Shaping a nanobody against an Aureimonas ABM domain

The target is an ABM domain-containing protein from Aureimonas, and the sequence used may be just one domain of it. The site lies on its helices.

Target sequence: MLHLIASLRIKPGTGAKVVAAATPCILATRREEGCLRYEMFIDPMDETNVVFVEEWENRELLGRHIETPHVAAWHAAGKPYILSEKVEVIYPERTELLSS

Starting nanobody: QVQLQESGGGLVQPGGSLRLSCIASGRTDSIDFTGWFRQVPGKERTFVSGIFSDDGSTYYVNSVKGRFTISRDRAKNTVYLQMNSLKPEDTAVYYCAAFNFSEIKYYWGQGTQVTVSS

Computed backbone of the complex, before any changes:
Amino acid sequence: MLHLIASLRIKPGTGAKVVAAATPCILATRREEGCLRYEMFIDPMDETNVVFVEEWENRELLGRHIETPHVAAWHAAGKPYILSEKVEVIYPERTELLSS
Amino acid sequence: QVQLQESGGGLVQPGGSLRLSCIASGRTDSIDFTGWFRQVPGKERTFVSGIFSDDGSTYYVNSVKGRFTISRDRAKNTVYLQMNSLKPEDTAVYYCAAFNFSEIKYYWGQGTQVTVSS
Repeated sequence: MLHLIASLRIKPGTGAKVVAAATPCILATRREEGCLRYEMFIDPMDETNVVFVEEWENRELLGRHIETPHVAAWHAAGKPYILSEKVEVIYPERTELLSS
Repeated sequence: QVQLQESGGGLVQPGGSLRLSCIASGRTDSIDFTGWFRQVPGKERTFVSGIFSDDGSTYYVNSVKGRFTISRDRAKNTVYLQMNSLKPEDTAVYYCAAFNFSEIKYYWGQGTQVTVSS
């Protein structure tokens, strides 16, 4: 199991356009084998700060996801609004649940 | 190319019902996902409901779950949005959108007005 954090900086005033561009990708990704979590968040204090929080069963299934048509469509539709992007893949050594 | 035409909007009282239609023409075999979006004047478009072409799976934003039902008629290349228990906050222009993931293409309709008012 691995986590992925995609941190985006978007053009001011384009949040709704980014959400619309990402929606088919988000919904299609949630149907994929190995997708345990796929969520998009916008920082309430900074509308240009957008984060995808993802969990995948393994690196191979994440790799298949990256090559899907819906990811390519999202990248193309979102590109005019994205100023920068950082993608981190995190392999936890262990996970501790403090509350639920 | 894909062309989309919405219809079925109108004026209705709170608690009423409307059925929106989105008729697709052109290369309709290229559509992977069809969705309904809505836009209130002065605000951006927001997702309402969607349906995948391959398995017919459906999705709804929380504010419409249990009230709205998306469906399709493949023979007519038409996607429907049955809207029940309508509320004033459902007042918007409703847009049909079709997505082709492999060709990276988005198509939008012209919109149909829904007004929920006493």

Numbering runs sequentially along each chain, not by an antibody scheme. Nothing here is measured in the lab: structures and outcomes alike are computed.

At the start, the nanobody's F33 in CDR1, framework F47, and F52 and Y59 in CDR2 gather around target L27, while its D54 and D55 form salt bridges with target R31. CDR3 covers target P24 and reaches the neighboring helix, from P69 to A76. Each trial is compared with the reference, the best design so far.

The first trial pairs F99->M with F101->T in CDR3, and the short version is likely much worse binding. Both phenylalanines rest on target P24, and F101 also spans P69, H70 and A73. With a flexible methionine and a small, polar threonine, the model cannot place the nanobody reliably. Lost ring packing is a plausible cause, though the two mutations cannot be separated.

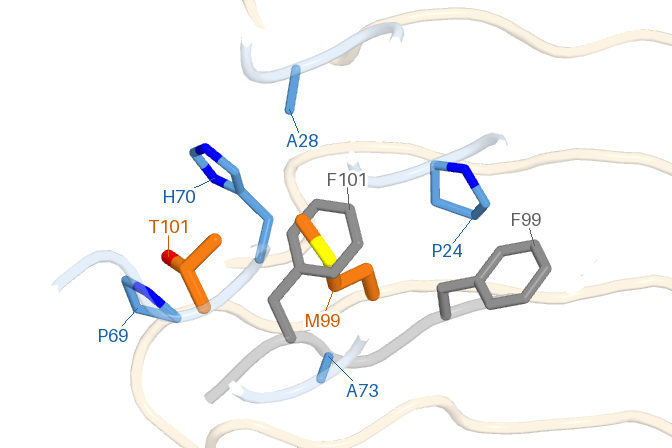
F99->M and F101->T near target P24, P69, H70 and A73, with old side chains gray, new ones orange and target residues blue. Only one of the repeated predictions is pictured each time, with dashes for its possible hydrogen bonds; some don't hold up in repeat predictions, and the text doesn't count them.

For F101->I alone, binding to the target probably deteriorates. Isoleucine keeps the position hydrophobic, yet no dependable pose emerges. A short, branched side chain presumably cannot bridge target P24 and the P69 helix as the ring does.

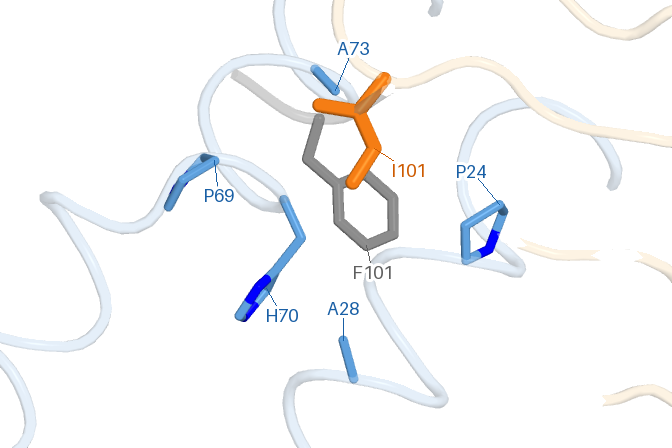
F101->I beside target P24, P69, H70 and A73.

With F101->L, predicted binding strength seems far lower than for the reference. Leucine branches farther from the backbone, but the pose is again uncertain. I infer that this spot needs the flat face of a ring, which stacks well on proline.

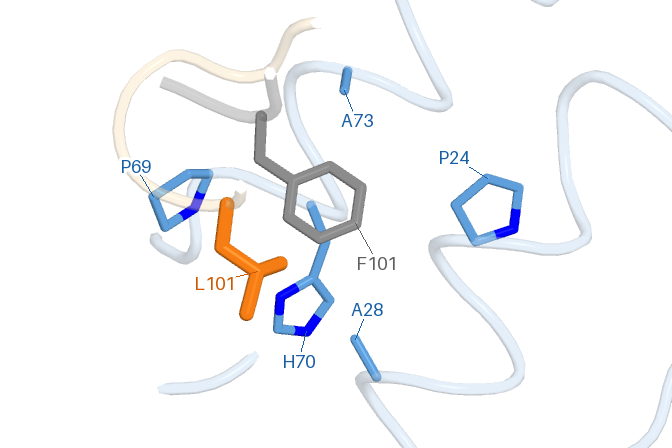
F101->L beside target P24, P69, H70 and A73.

The verdict on Y59->F in CDR2 is likely worse binding. The ring stays on target L27 and now also touches R31, so the contacts do not explain the decline. The missing hydroxyl may suit this partly polar edge of the site.

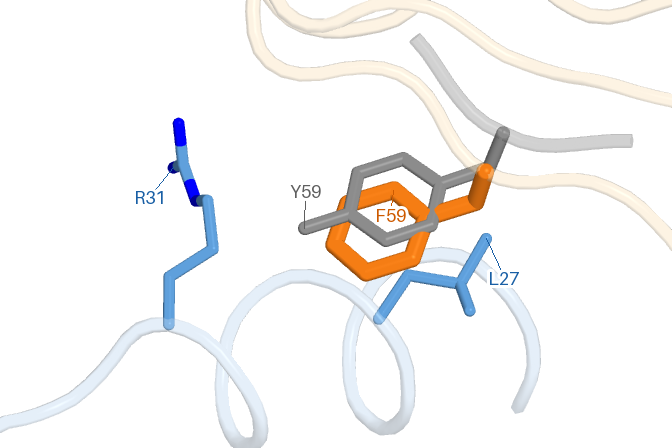
Y59->F beside target L27 and R31.

When D54->N is combined with F99->M, binding probably deteriorates sharply. Asparagine lacks the charge that pairs with target R31, methionine replaces a ring on P24, and no convincing pose remains. Either change could be responsible.

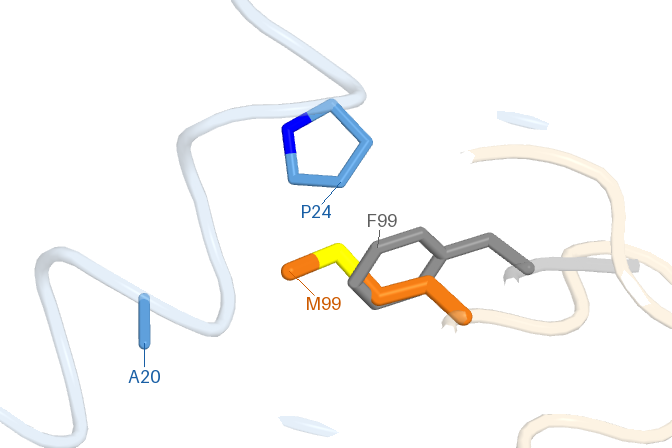
F99->M near target A20 and P24.

For I104->V in CDR3, predicted binding seems stronger than for the reference. Valine keeps isoleucine's contacts with target A73 and A76 and adds A77. Alanines make a shallow surface, against which the shorter side chain may settle more closely. This variant becomes the reference.

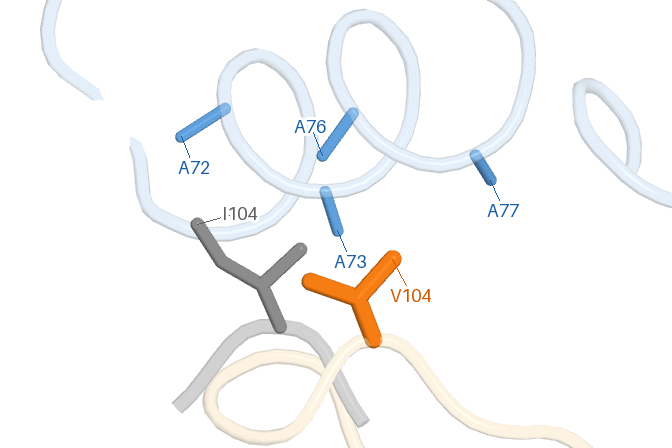
I104->V beside target A73, A76 and A77.

The short version for E103->G, next door in CDR3, is likely no change. Neither glutamate nor glycine touches the target consistently, so there is little to gain or lose. The reference keeps E103.

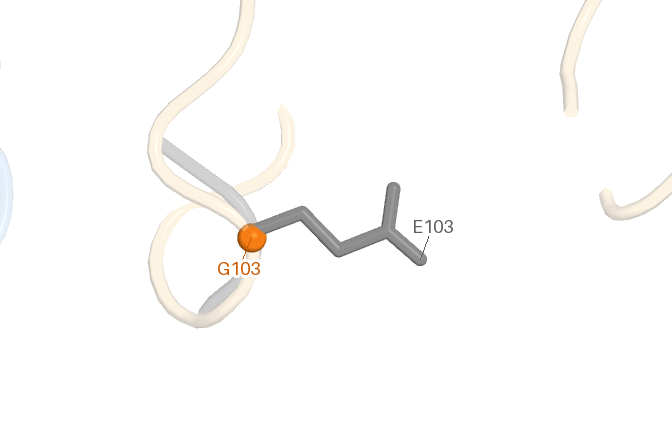
E103->G, with no target residue close enough to be drawn.

With F52->I and D54->P together in CDR2, binding probably weakens. Isoleucine still meets target L27, A28 and R31, but proline only grazes R31 where aspartate made a salt bridge. Nanobody Y59 gains a hydrogen bond to the L27 backbone, and F101 picks up A28. These apparently fail to make up for the lost charge, the lost ring, or both.

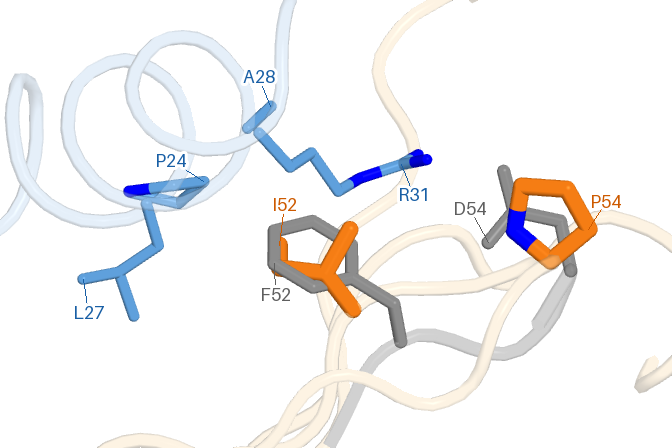
F52->I and D54->P near target L27, A28 and R31.

For F33->I with F52->I, modelled binding seems far weaker than for the reference. I33 retains target P24 and L27, while I52 retains L27 and R31 but loses A28. Elsewhere, nanobody D55 packs against R31, and Y59 reaches R30 and hydrogen bonds to the L27 backbone. Despite those additions, two isoleucines may fit poorly around L27.

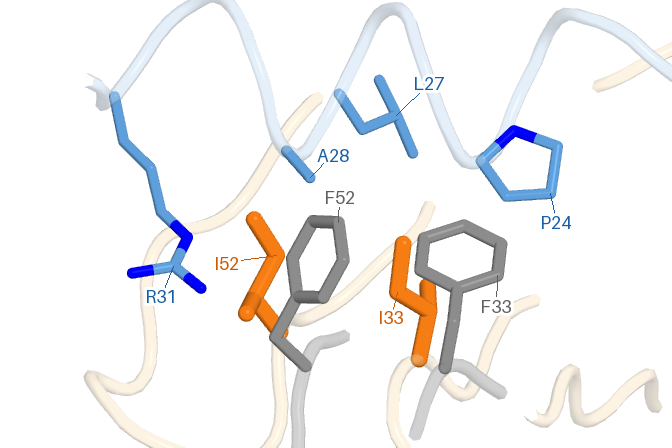
F33->I and F52->I near target P24, L27, A28 and R31.

F52->Y by itself likely means much worse binding. The phenylalanine lies against target L27, A28 and R31, and with a hydroxyl added the model no longer settles on a pose. The ring tip may have no room for it, or no hydrogen-bond partner to repay its burial.

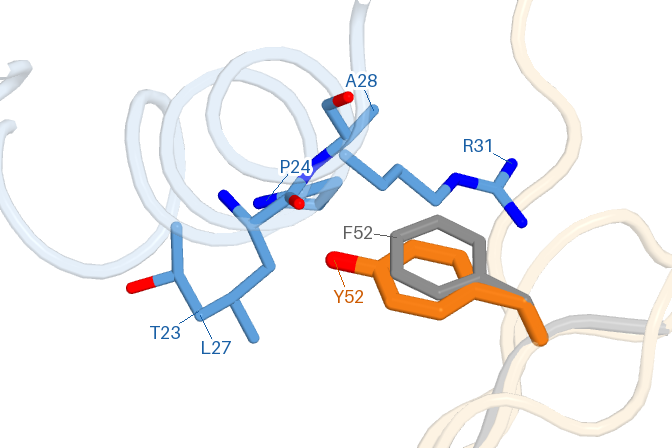
F52->Y laid onto the earlier design's pose, near target L27, A28 and R31.

For F33->Y with Y106->N, binding probably falls steeply. In the reference, F33 covers target P24 and L27, while Y106 in CDR3 packs against A20 and P24 and hydrogen bonds to the A20 backbone. The variant has no trustworthy pose. Both changes bring polar groups toward a hydrophobic patch, but I cannot apportion the blame.

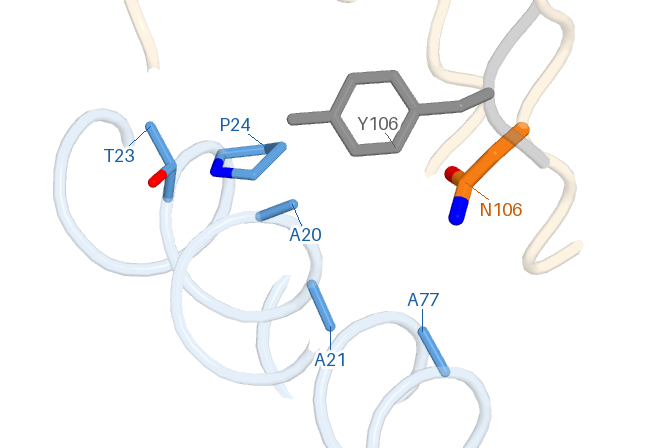
Y106->N near target A20 and P24.

With F33->L, predicted binding strength seems higher than for the reference. Leucine keeps target P24 and gives up L27. Nanobody Y59 gains R30, while F99 loses A73 and F101 loses P69. The contacts do not account for the improvement, though a smaller hydrophobe may ease crowding among the surrounding rings. L33 joins V104 in the reference.

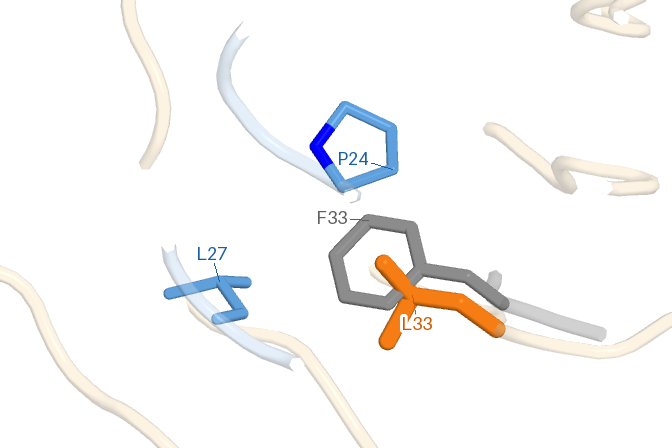
F33->L beside target P24 and L27.

The outlook for L33->A with D54->N is likely much worse binding. Alanine removes most of the side chain that touches target P24, asparagine removes a charge facing R31, and the placement becomes unreliable. A cavity, weaker electrostatics or both could explain it.

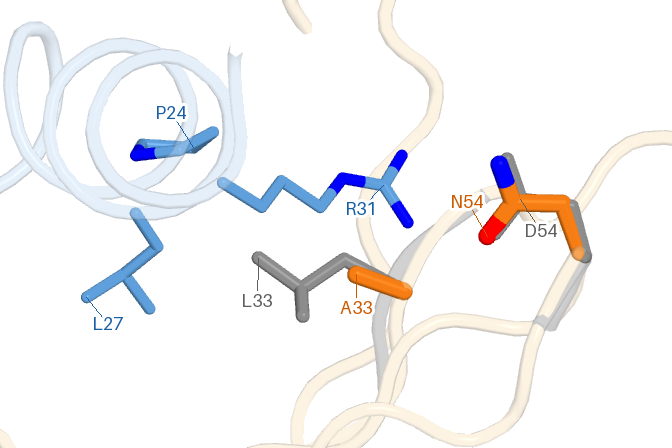
L33->A and D54->N laid onto the earlier design's pose, near target P24, L27 and R31.

When E103->G is tried on the L33 background, binding probably persists unchanged. The position again makes no lasting contact. Nanobody Y59 trades target R30 for R31, F101 gains A28 and P69, V104 loses A77, and Y106 loses its hydrogen bond to A20. These shifts appear to be minor or to cancel, and E103 stays.

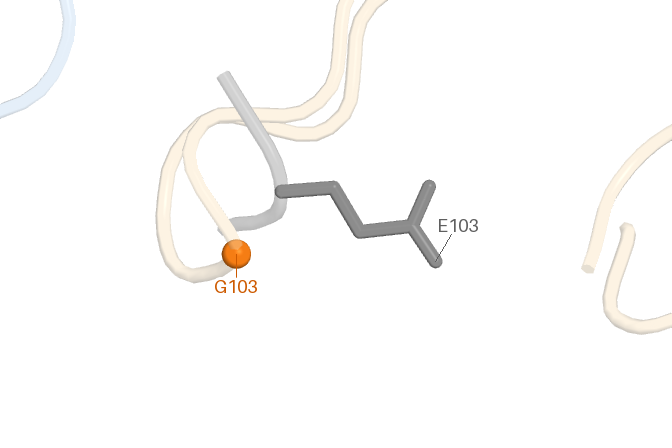
E103->G, with no target residue within drawing range.

For D55->E with F101->W, computed binding seems far weaker than for the reference. Glutamate preserves the salt bridge with target R31. Tryptophan keeps P24 and H70, adds A28 and P69, and loses A73, which nanobody F99 picks up, while Y59 loses R30. The larger ring may wedge the surfaces apart, but the longer acid could also carry a cost.

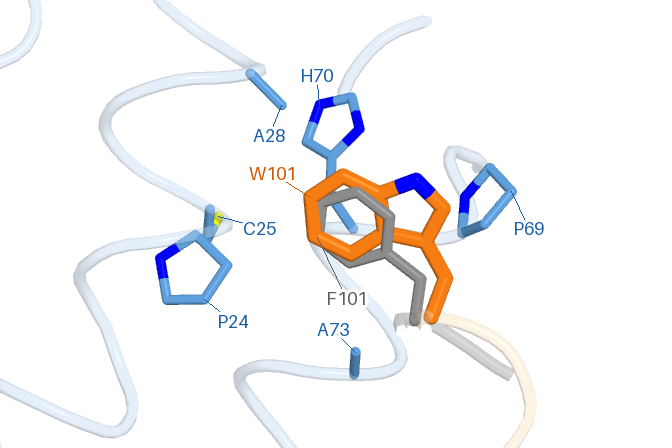
F101->W near target P24, A28, P69, H70 and A73.

The short version for V104->I with Y106->T is likely better binding. The restored isoleucine touches target A73 and A76 but not A77. Threonine gives up tyrosine's packing on A20 and P24, along with its backbone hydrogen bond. Meanwhile, framework E44 packs against target K17 and forms a salt bridge with it, and Y59 moves from R30 to R31. Removing the bulky tyrosine may let the nanobody tilt toward K17. Valine fared better earlier, which makes T106 the tempting explanation, but it is not tested alone. Both mutations pass into the reference.

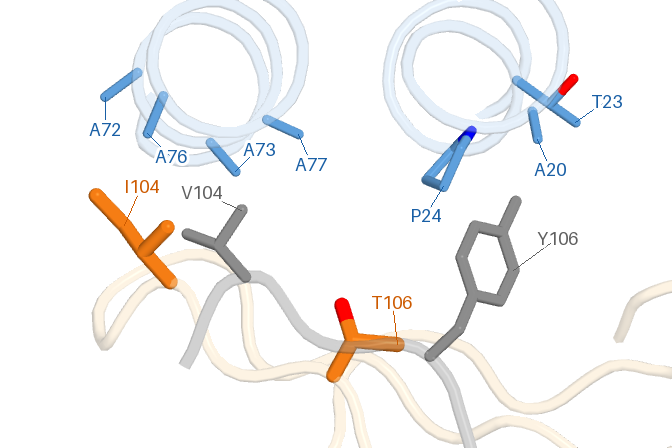
V104->I and Y106->T near target A20, P24, A73, A76 and A77.

For S102->N in CDR3, binding probably deteriorates. Both side chains touch target P69, but with asparagine the distant framework E44 loses its packing on K17. The larger residue may nudge the whole nanobody out of position.

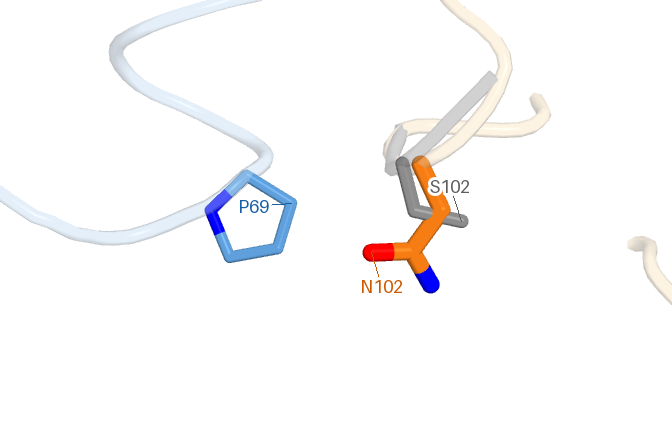
S102->N beside target P69.

With F101->Y and I104->L, predicted binding seems far weaker than for the reference. Tyrosine keeps target P24, A28, P69 and H70 and adds a hydrogen bond to the P24 backbone. Leucine holds A73 but shifts from A76 to A72, and nanobody Y59 loses R31. The new bond may not repay burying a hydroxyl, or leucine may fit the alanines poorly.

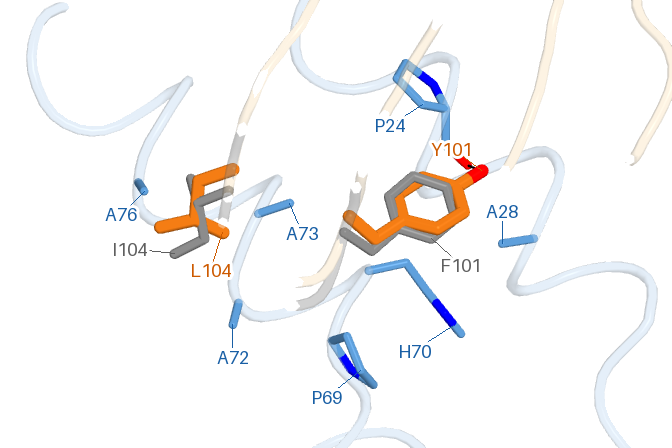
F101->Y and I104->L near target P24, A28, P69, H70, A72, A73 and A76.

The best design overall is therefore the one from the V104->I and Y106->T trial. Since position 104 is back to isoleucine, it differs from the start only by F33->L and Y106->T. It has a confidently modelled interface and is predicted to bind far better than the starting nanobody.

Final nanobody: QVQLQESGGGLVQPGGSLRLSCIASGRTDSIDLTGWFRQVPGKERTFVSGIFSDDGSTYYVNSVKGRFTISRDRAKNTVYLQMNSLKPEDTAVYYCAAFNFSEIKTYWGQGTQVTVSS

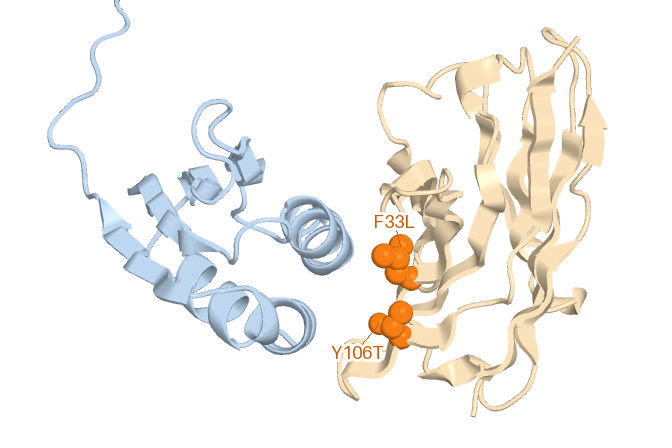
The final complex, with the target pale blue, the nanobody pale orange and side chains that differ from the start as orange spheres.

The predictions favor a closely fitted hydrophobic cover over target P24, L27 and the neighboring helix, with acids facing the basic residues on either side. On the nanobody, that means phenylalanine at 101 and 52, tyrosine at 59 and leucine at 33. Valine or isoleucine suits 104 against the target's alanines, serine suits 102, and threonine serves at 106 alongside I104. The case for F99 and for D54 and D55, the partners of target R31, rests on their contacts and on combined mutations. F47 on target T23 and L27, and E44 on K17, contribute contacts but are never varied, while 103 tolerates glycine.

The predictions argue against aliphatic replacements at 101, a hydroxyl at 52 and asparagine at 102. Less conclusively, they also disfavor tyrosine or tryptophan at 101 and loss of the charge at 54. Fit appears to matter more than added contacts, since several variants gain hydrogen bonds yet fare worse, and both lasting mutations make a side chain smaller.